# Nanobody variants against a Flavobacteriales ABC transporter permease

Target, an ABC transporter permease from Flavobacteriales: MLINKENITSIIPQRAPFVMIDHLLAADETGFRTEFKIASDNLFLENTVLSESALIENIAQTCAAGFGYLNSLEEGGEPKLGFIGAVTQVQVEQAAKENDLIETSVQVLSTFDTIHLVEGTARSNGKVLLTCQMKIVLA

Starting nanobody (VHH), numbered sequentially along the chain: EVQLVESGGGLVQPGRSLTLSCAASGFTVSGYQMGWYRQAPGKQRELVAAIYLGVTDYADSVKGRFTISRDNAKNSIYLQMNSLRPEDTALYYCAAYPQFEPKSYWGQGTQVTVSS

A model of the two together, with the target as the first chain:
Amino acid sequence: MLINKENITSIIPQRAPFVMIDHLLAADETGFRTEFKIASDNLFLENTVLSESALIENIAQTCAAGFGYLNSLEEGGEPKLGFIGAVTQVQVEQAAKENDLIETSVQVLSTFDTIHLVEGTARSNGKVLLTCQMKIVLA
Amino acid sequence: EVQLVESGGGLVQPGRSLTLSCAASGFTVSGYQMGWYRQAPGKQRELVAAIYLGVTDYADSVKGRFTISRDNAKNSIYLQMNSLRPEDTALYYCAAYPQFEPKSYWGQGTQVTVSS
């Protein structure tokens, strides 16, 4: 475990009640892994089911945590401004529900200067919930 | 550069309404977690209302009276404050949280005073 729930907001900008990751488990230049427990009071739940856009947000916050962690390891490194330029190839396999543990992995597919193409996969109990690709610009 | 400029504060009688505005520049409000915070003299700053991805949240003390909204065309967020009470007196701040930077941006605040 690299960053626990208590410290996750040190490397991502989101704040309660919109934080969608609990723990950063692993991060290196090839990929990131997080976990997130869907609490019953999560604002993105609709009738105990987490929205598709919330899973995409979970993947996005995993990217923010992974890149934020790697940036924090650099001496003299200042936070970099970043944004998502595109979300593509969204494939939904099944819904996430209240109390599910979401295990998210991100693979960095390519890096070109400030632009990173990644593929994110959210899983629960070993079953894929959603995959997508993201183009992330870090200036 | 990111800038947030609040407006709409003032002196108002209890039971009346007020609308605060926060004009943003240097980013698009639809992509950021945005919120209104307030700080009364001698108290800690507290969240009043927040909006992200079309989902809103409110402090218990303002639920049913205050409404946060977003206007993407004007790149602004608003706080509609109805049924104002003296305990709503505070300096109100607009805040924005970027997606990939663990840093928040704040306006200078607009004073709301509820008094007879």
């Amino acid at each position: 475990m690299l960053i626990n729930k208590e410290n996750i907001t040190s490397i991502i900008p989101q704040r309660a009640p919109f934080v969608m990751i609990d723990h950063l488990l692993a991060a290196d230049e090839t990929g990131f892994r997080t976990e997130f427990k869907i609490a019953s009071d999560n604002l993105f739940l609709e009738n105990t089911v987490l929205s598709e856009s919330a899973l995409i947000e979970n993947i996005a916050q995993t990217c923010a945590a992974g890149f934020g962690y790697l940036n924090s390891l650099e001496e003299g490194g200042e936070p970099k401004l970043g944004f998502i330029g595109a979300v593509t190839q969204v494939q939904v396999e099944q819904a996430a529900k209240e109390n599910d543990l979401i295990e998210t992995s991100v693979q960095v597919l390519s890096t070109f200067d400030t632009i990173h193409l990644v593929e994110g996969t959210a899983r629960s109990n070993g079953k894929v919930l959603l995959t997508c690709q993201m183009k992330i610009v870090l200036a | 550069e990111v800038q947030l400029v609040e407006s709409g504060g003032g002196l108002v009688q209890p039971g009346r309404s007020l609308t605060l505005s926060c004009a943003a520049s240097g980013f698009t409000v639809s992509g950021y977690q945005m919120g209104w915070y307030r700080q009364a003299p001698g108290k800690q700053r507290e969240l009043v209302a927040a909006i992200y991805l079309g989902v809103t949240d409110y402090a218990d003390s303002v639920k049913g009276r205050f409404t946060i909204s977003r206007d993407n065309a004007k790149n602004s967020i608003y706080l509609q404050m109805n049924s104002l009470r003296p305990e709503d007196t505070a300096l109100y701040y607009c805040a924005a949280y970027p997606q990939f930077e663990p840093k928040s941006y704040w306006g200078q605040g607009t004073q709301v005073t509820v008094s007879s």

All structures and binding outcomes here come from computation, not from experiment.

## Step 1: Y52P

Proline replaces Y52 in CDR2 of the starting nanobody, whose contacts are unknown because it cannot be placed reliably on the target. Predicted affinity decreases, and Y52 stays. The variant's placement is also uncertain, so no contact explains the loss.

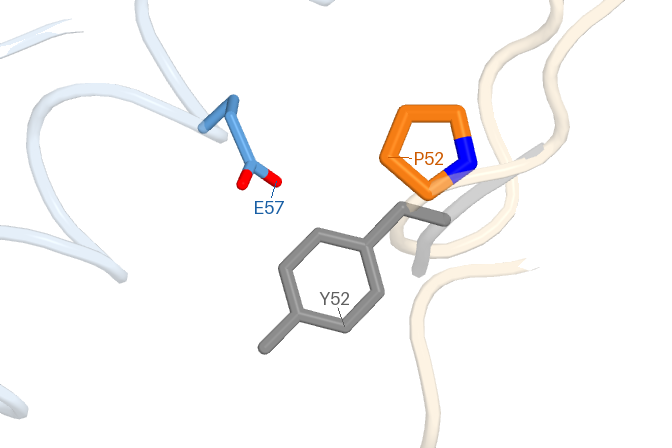
Y52P near target E57, with the old binder overlaid on the new pose, the old side chain gray, the new one orange and the target residue blue. Each close-up shows one of several predicted models, with close polar atoms joined by dashes; the description keeps to bonds found in a majority of the models.

## Step 2: E101N

In CDR3, E101, also without dependable contacts, becomes asparagine. The change is predicted to be harmless but brings no gain and is dropped. Removing this negative charge leaves the binding mode unresolved.

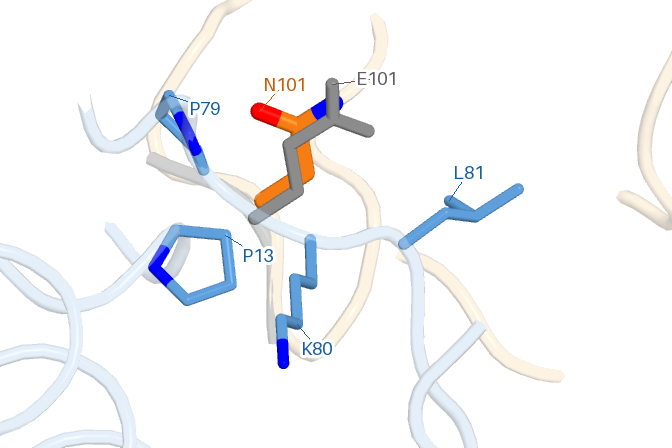
E101N with target P13, P79, K80 and L81.

## Step 3: Y97I

Isoleucine replaces Y97 in CDR3, whose partners are likewise undefined. The variant is a poorer predicted binder and is set aside. The aromatic ring may matter, but neither model is reliable enough to show why.

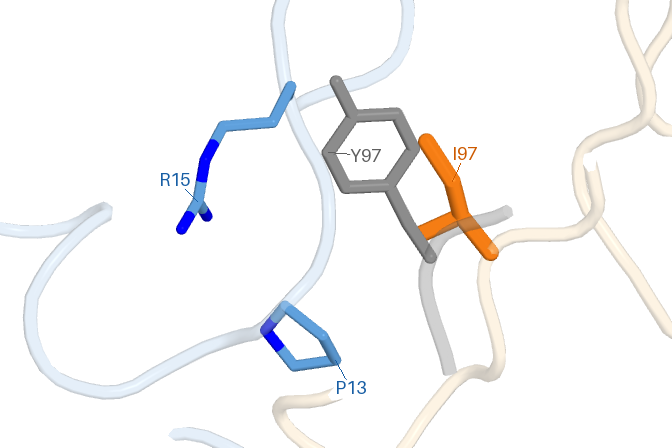
Y97I with target P13 and R15.

## Step 4: Q99R

Q99 in CDR3, with no assignable contacts, becomes arginine. Predicted affinity increases, and this variant becomes the parent for subsequent changes. The complex now has a well-defined arrangement: R99 forms a salt bridge with target E57, lies against target I84 and hydrogen-bonds through its backbone to target Q14. The charge pair, which glutamine cannot supply, probably helps fix the nanobody's orientation.

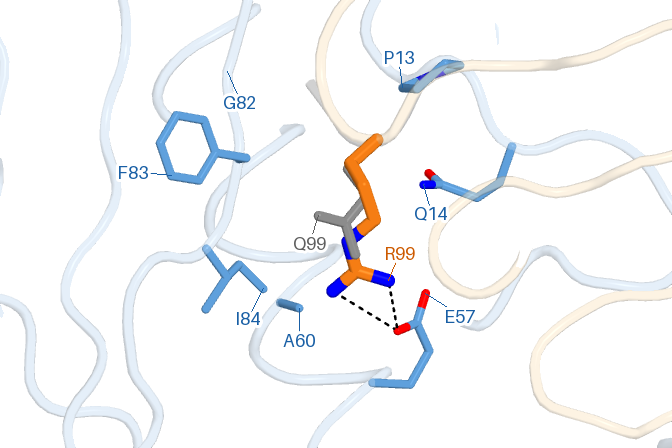
Q99R with target Q14, E57 and I84.

## Step 5: P102Q

P102 in CDR3, which only grazes target T9, S10, I12, P13 and P79, becomes glutamine. Predicted affinity is essentially unchanged, so the parent keeps proline. Q102 hydrogen-bonds to the backbone of target T9, S10 and I12 and rests against I11 and I12, while binder Q33 gains contact with target R15. The cost of desolvating and ordering a flexible amide may cancel the benefit.

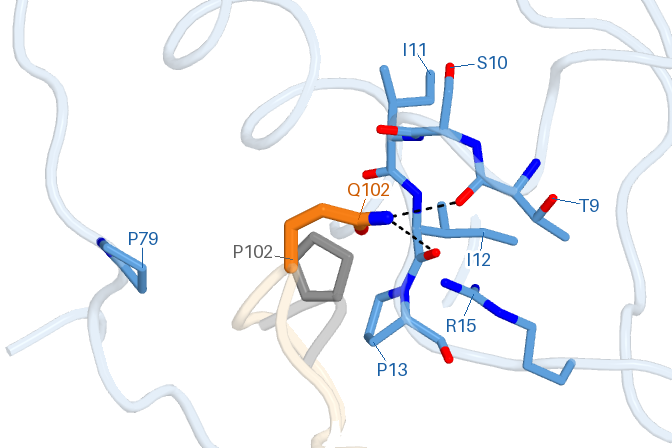
P102Q with target T9, S10, I11 and I12.

## Step 6: P102Y

The same lightly engaged proline changes to tyrosine. This is predicted to be harmful and is not kept. The nanobody no longer has a reliable position, so the cause is uncertain, though the ring may be too bulky for the site.

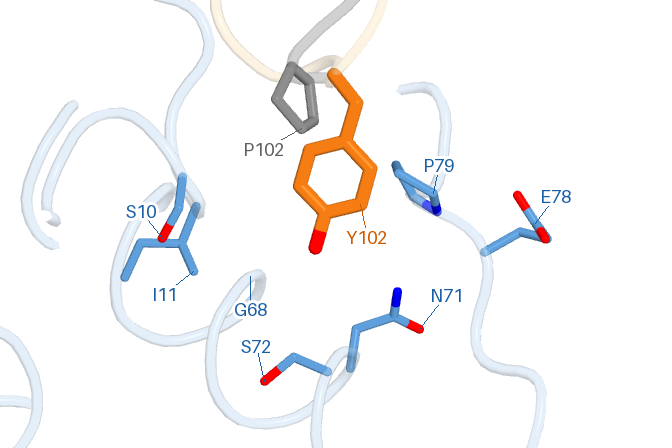
P102Y overlaid on the parent's pose, near target S10, I11, N71 and P79.

## Step 7: F100H

Histidine replaces F100, a CDR3 residue nestled among target C63, A64, G82, F83, I84, I136 and L138. Predicted affinity decreases sharply, and F100 is retained. No dependable contacts can be assigned to the variant. This largely hydrophobic pocket probably offers little compensation for stripping water from histidine's polar ring.

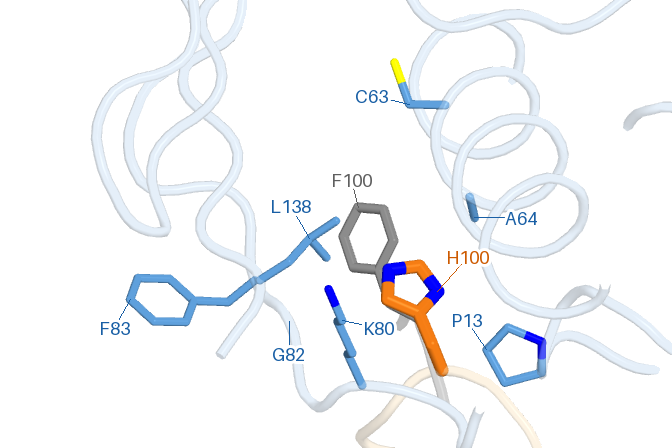
F100H overlaid on the parent's pose, near target C63, A64, F83 and L138.

## Step 8: Y52L

In the parent, Y52 of CDR2 contacts target Q14, F18 and E57 and hydrogen-bonds to E57. Changing it to leucine gives a better predicted binder, which becomes the parent. L52 keeps the packing against F18 and E57 without the hydrogen bond or the Q14 contact. A smaller, nonpolar side chain seems to fit better beside F18.

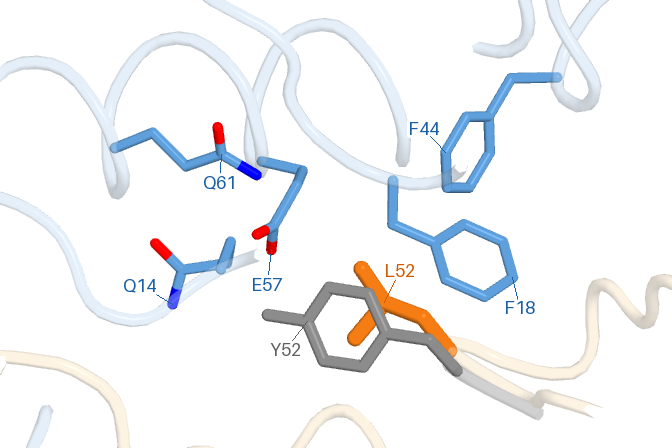
Y52L with target Q14, F18 and E57.

## Step 9: V55N

V55 in CDR2 sits against target F18, L43 and F44 and changes to asparagine. The variant is a much poorer predicted binder and is discarded. N55 retains only the F44 contact, suggesting that a polar amide cannot cover this hydrophobic patch as valine does.

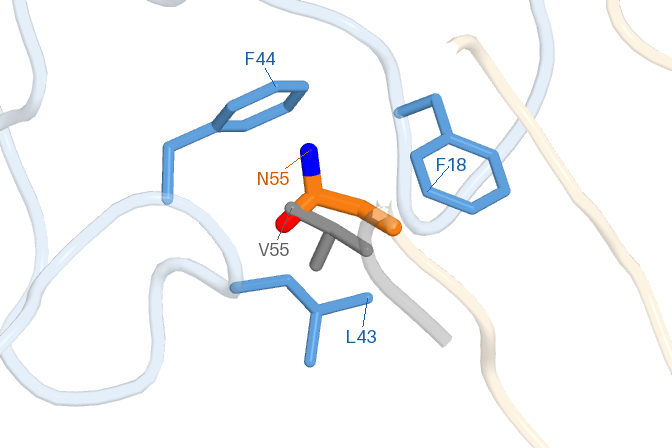
V55N with target F18, L43 and F44.

## Step 10: Y32W

Tryptophan replaces Y32 in CDR1, which makes only glancing contact with target L81 and G82. Predicted affinity increases greatly, and the change joins R99 and L52 in the parent. W32 packs against target L81, as binder P98 now does too. The larger indole probably covers an exposed hydrophobic side chain that tyrosine hardly reaches.

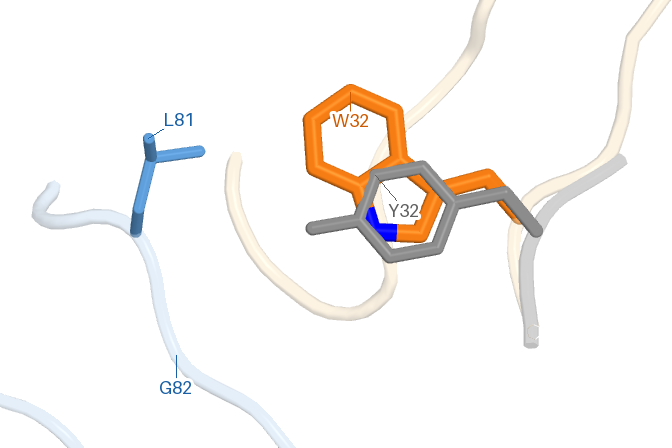
Y32W with target L81 and G82.

## Step 11: L52H

Binder L52, resting against target F18 and E57, becomes histidine. The change is predicted to be harmful, so leucine stays. H52 keeps both contacts and adds a hydrogen bond to E57. As with tyrosine, that bond apparently does not make up for losing leucine's nonpolar fit.

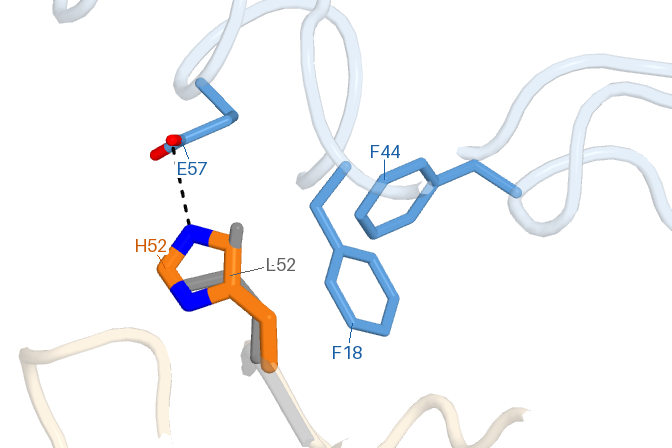
L52H with target F18, F44 and E57.

## Step 12: P102G

Glycine replaces P102 in CDR3, which in the current parent lies against target I11 and I12. Predicted affinity decreases, and the parent stands. G102 merely brushes target P13 and P79. Packing on target P13 shifts from binder Y97 to P98, and binder E101 gains a hydrogen bond to target N71. Lost side-chain packing and a looser loop are plausible causes, since glutamine, tolerated earlier, still reaches both isoleucines.

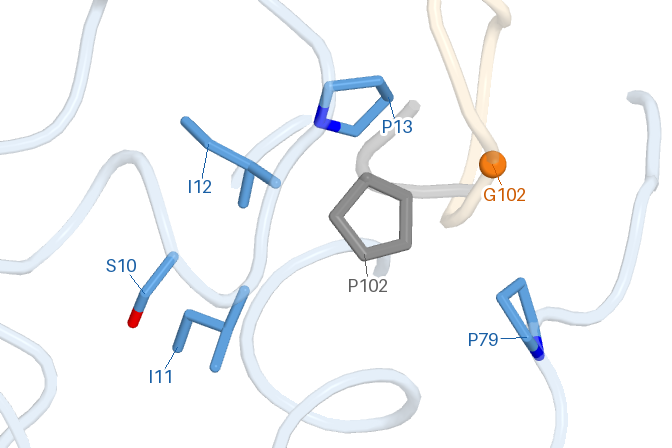
P102G with target I11, I12, P13 and P79.

## Step 13: Q33M

Q33 in CDR1 contacts target R15 and F18 and hydrogen-bonds to the R15 backbone. With methionine in its place, the nanobody is a poorer predicted binder, and the change is dropped. M33 touches target Q14, R15 and F18 but loses the hydrogen bond. Pairing with that backbone appears more valuable than the added packing.

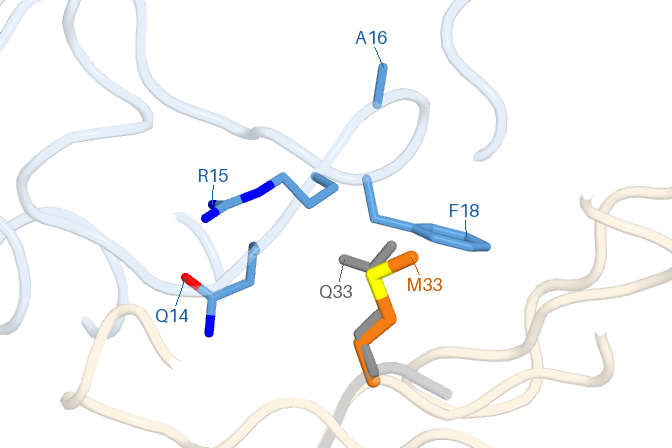
Q33M with target Q14, R15 and F18.

## Step 14: L52T

Threonine replaces binder L52 at its contact with target F18 and E57. This is predicted to be very harmful and is not carried forward. The variant cannot be placed with confidence. Threonine, being short, polar and beta-branched, may fail to fill the space leucine occupies.

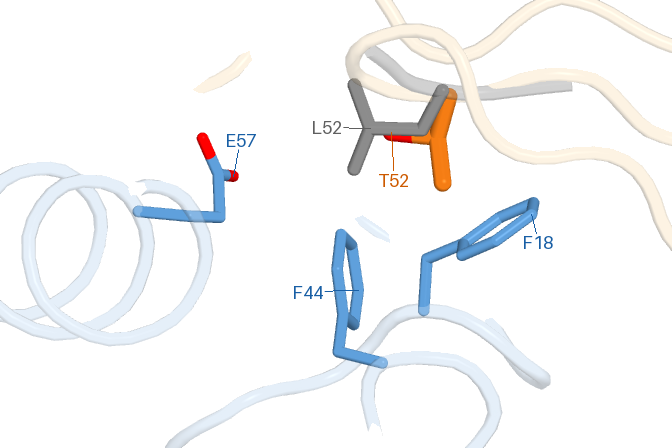
L52T overlaid on the parent's pose, near target F18, F44 and E57.

## Step 15: R99T

R99 in CDR3, with its salt bridge to target E57 and backbone hydrogen bond to target Q14, becomes threonine. Predicted affinity decreases steeply, so arginine remains. T99 keeps the backbone bond and touches target I84, but the salt bridge disappears. Binder P98 also loses its backbone bond to target Q14 and its contact with target L81. The charge pair thus seems to brace the neighboring loop as well.

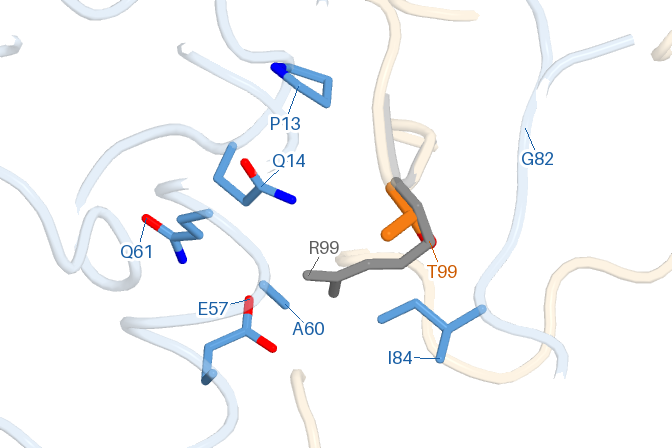
R99T with target Q14, E57 and I84.

## Step 16: L52Y

Binder L52, against target F18 and E57, returns to tyrosine, this time with W32 present. The variant is a far poorer predicted binder, and leucine is kept. Y52 regains its contact with target Q14 and its hydrogen bond to E57. Binder P98 picks up target P13 but loses its backbone bond to Q14 and its packing on L81. Tyrosine may disturb the seating of CDR3, which could explain why the gap is wider than in step 8.

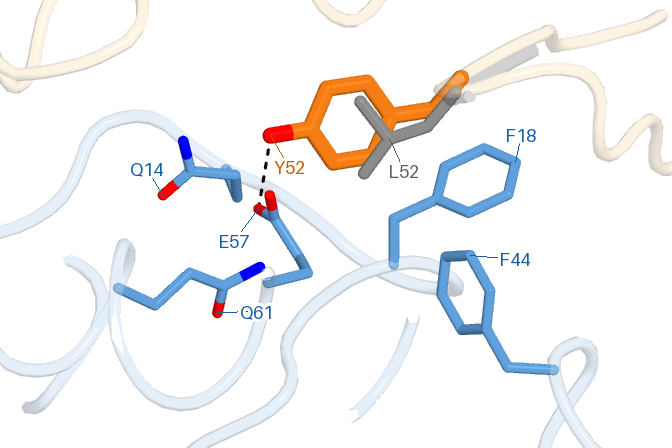
L52Y with target Q14, F18 and E57.

## Y32W, Y52L and Q99R together

The best design in the series carries these three changes and is a far better predicted binder than the start, with a confidently modelled interface.

Final sequence: EVQLVESGGGLVQPGRSLTLSCAASGFTVSGWQMGWYRQAPGKQRELVAAILLGVTDYADSVKGRFTISRDNAKNSIYLQMNSLRPEDTALYYCAAYPRFEPKSYWGQGTQVTVSS

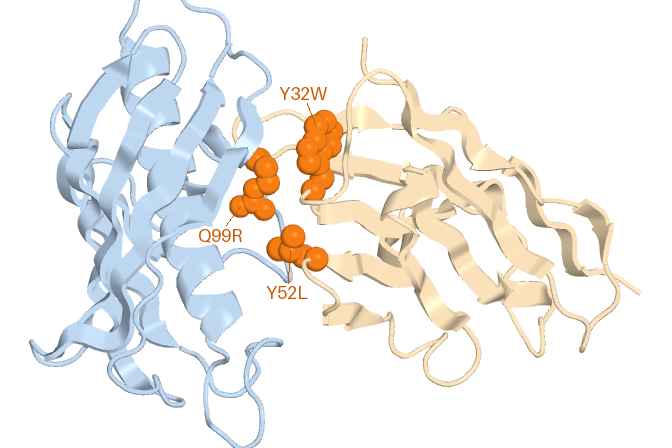
The final complex, with the target pale blue, the binder pale orange and the side chains from Y32W, Y52L and Q99R as orange spheres.

The predictions favor a binder that covers this target's hydrophobic surfaces with nonpolar side chains of suitable size. In CDR3, F100 occupies the pocket lined by target A64, F83, I84 and their neighbors. In CDR2, L52 and V55 share target F18, with V55 extending to target L43 and F44. In CDR1, the large ring of W32 covers target L81.

The favored polar contacts are specific: a positively charged R99 for target E57, and the Q33 amide for the backbone of target R15. The backbones of binder P98 and R99 also engage target Q14. Tyrosine at binder position 97, against target P13 and R15, is preferred to isoleucine, although that comparison rests on uncertain models. Position 102 accepts proline or glutamine.

The predictions disfavor histidine at binder position 100, asparagine at 55, methionine at 33, neutral glutamine or threonine at 99, and glycine or tyrosine at 102. At 52, they disfavor proline, threonine, histidine and tyrosine. An extra hydrogen bond is not sufficient reason for a change: those modelled at 52 and 102 bring no increase in predicted affinity.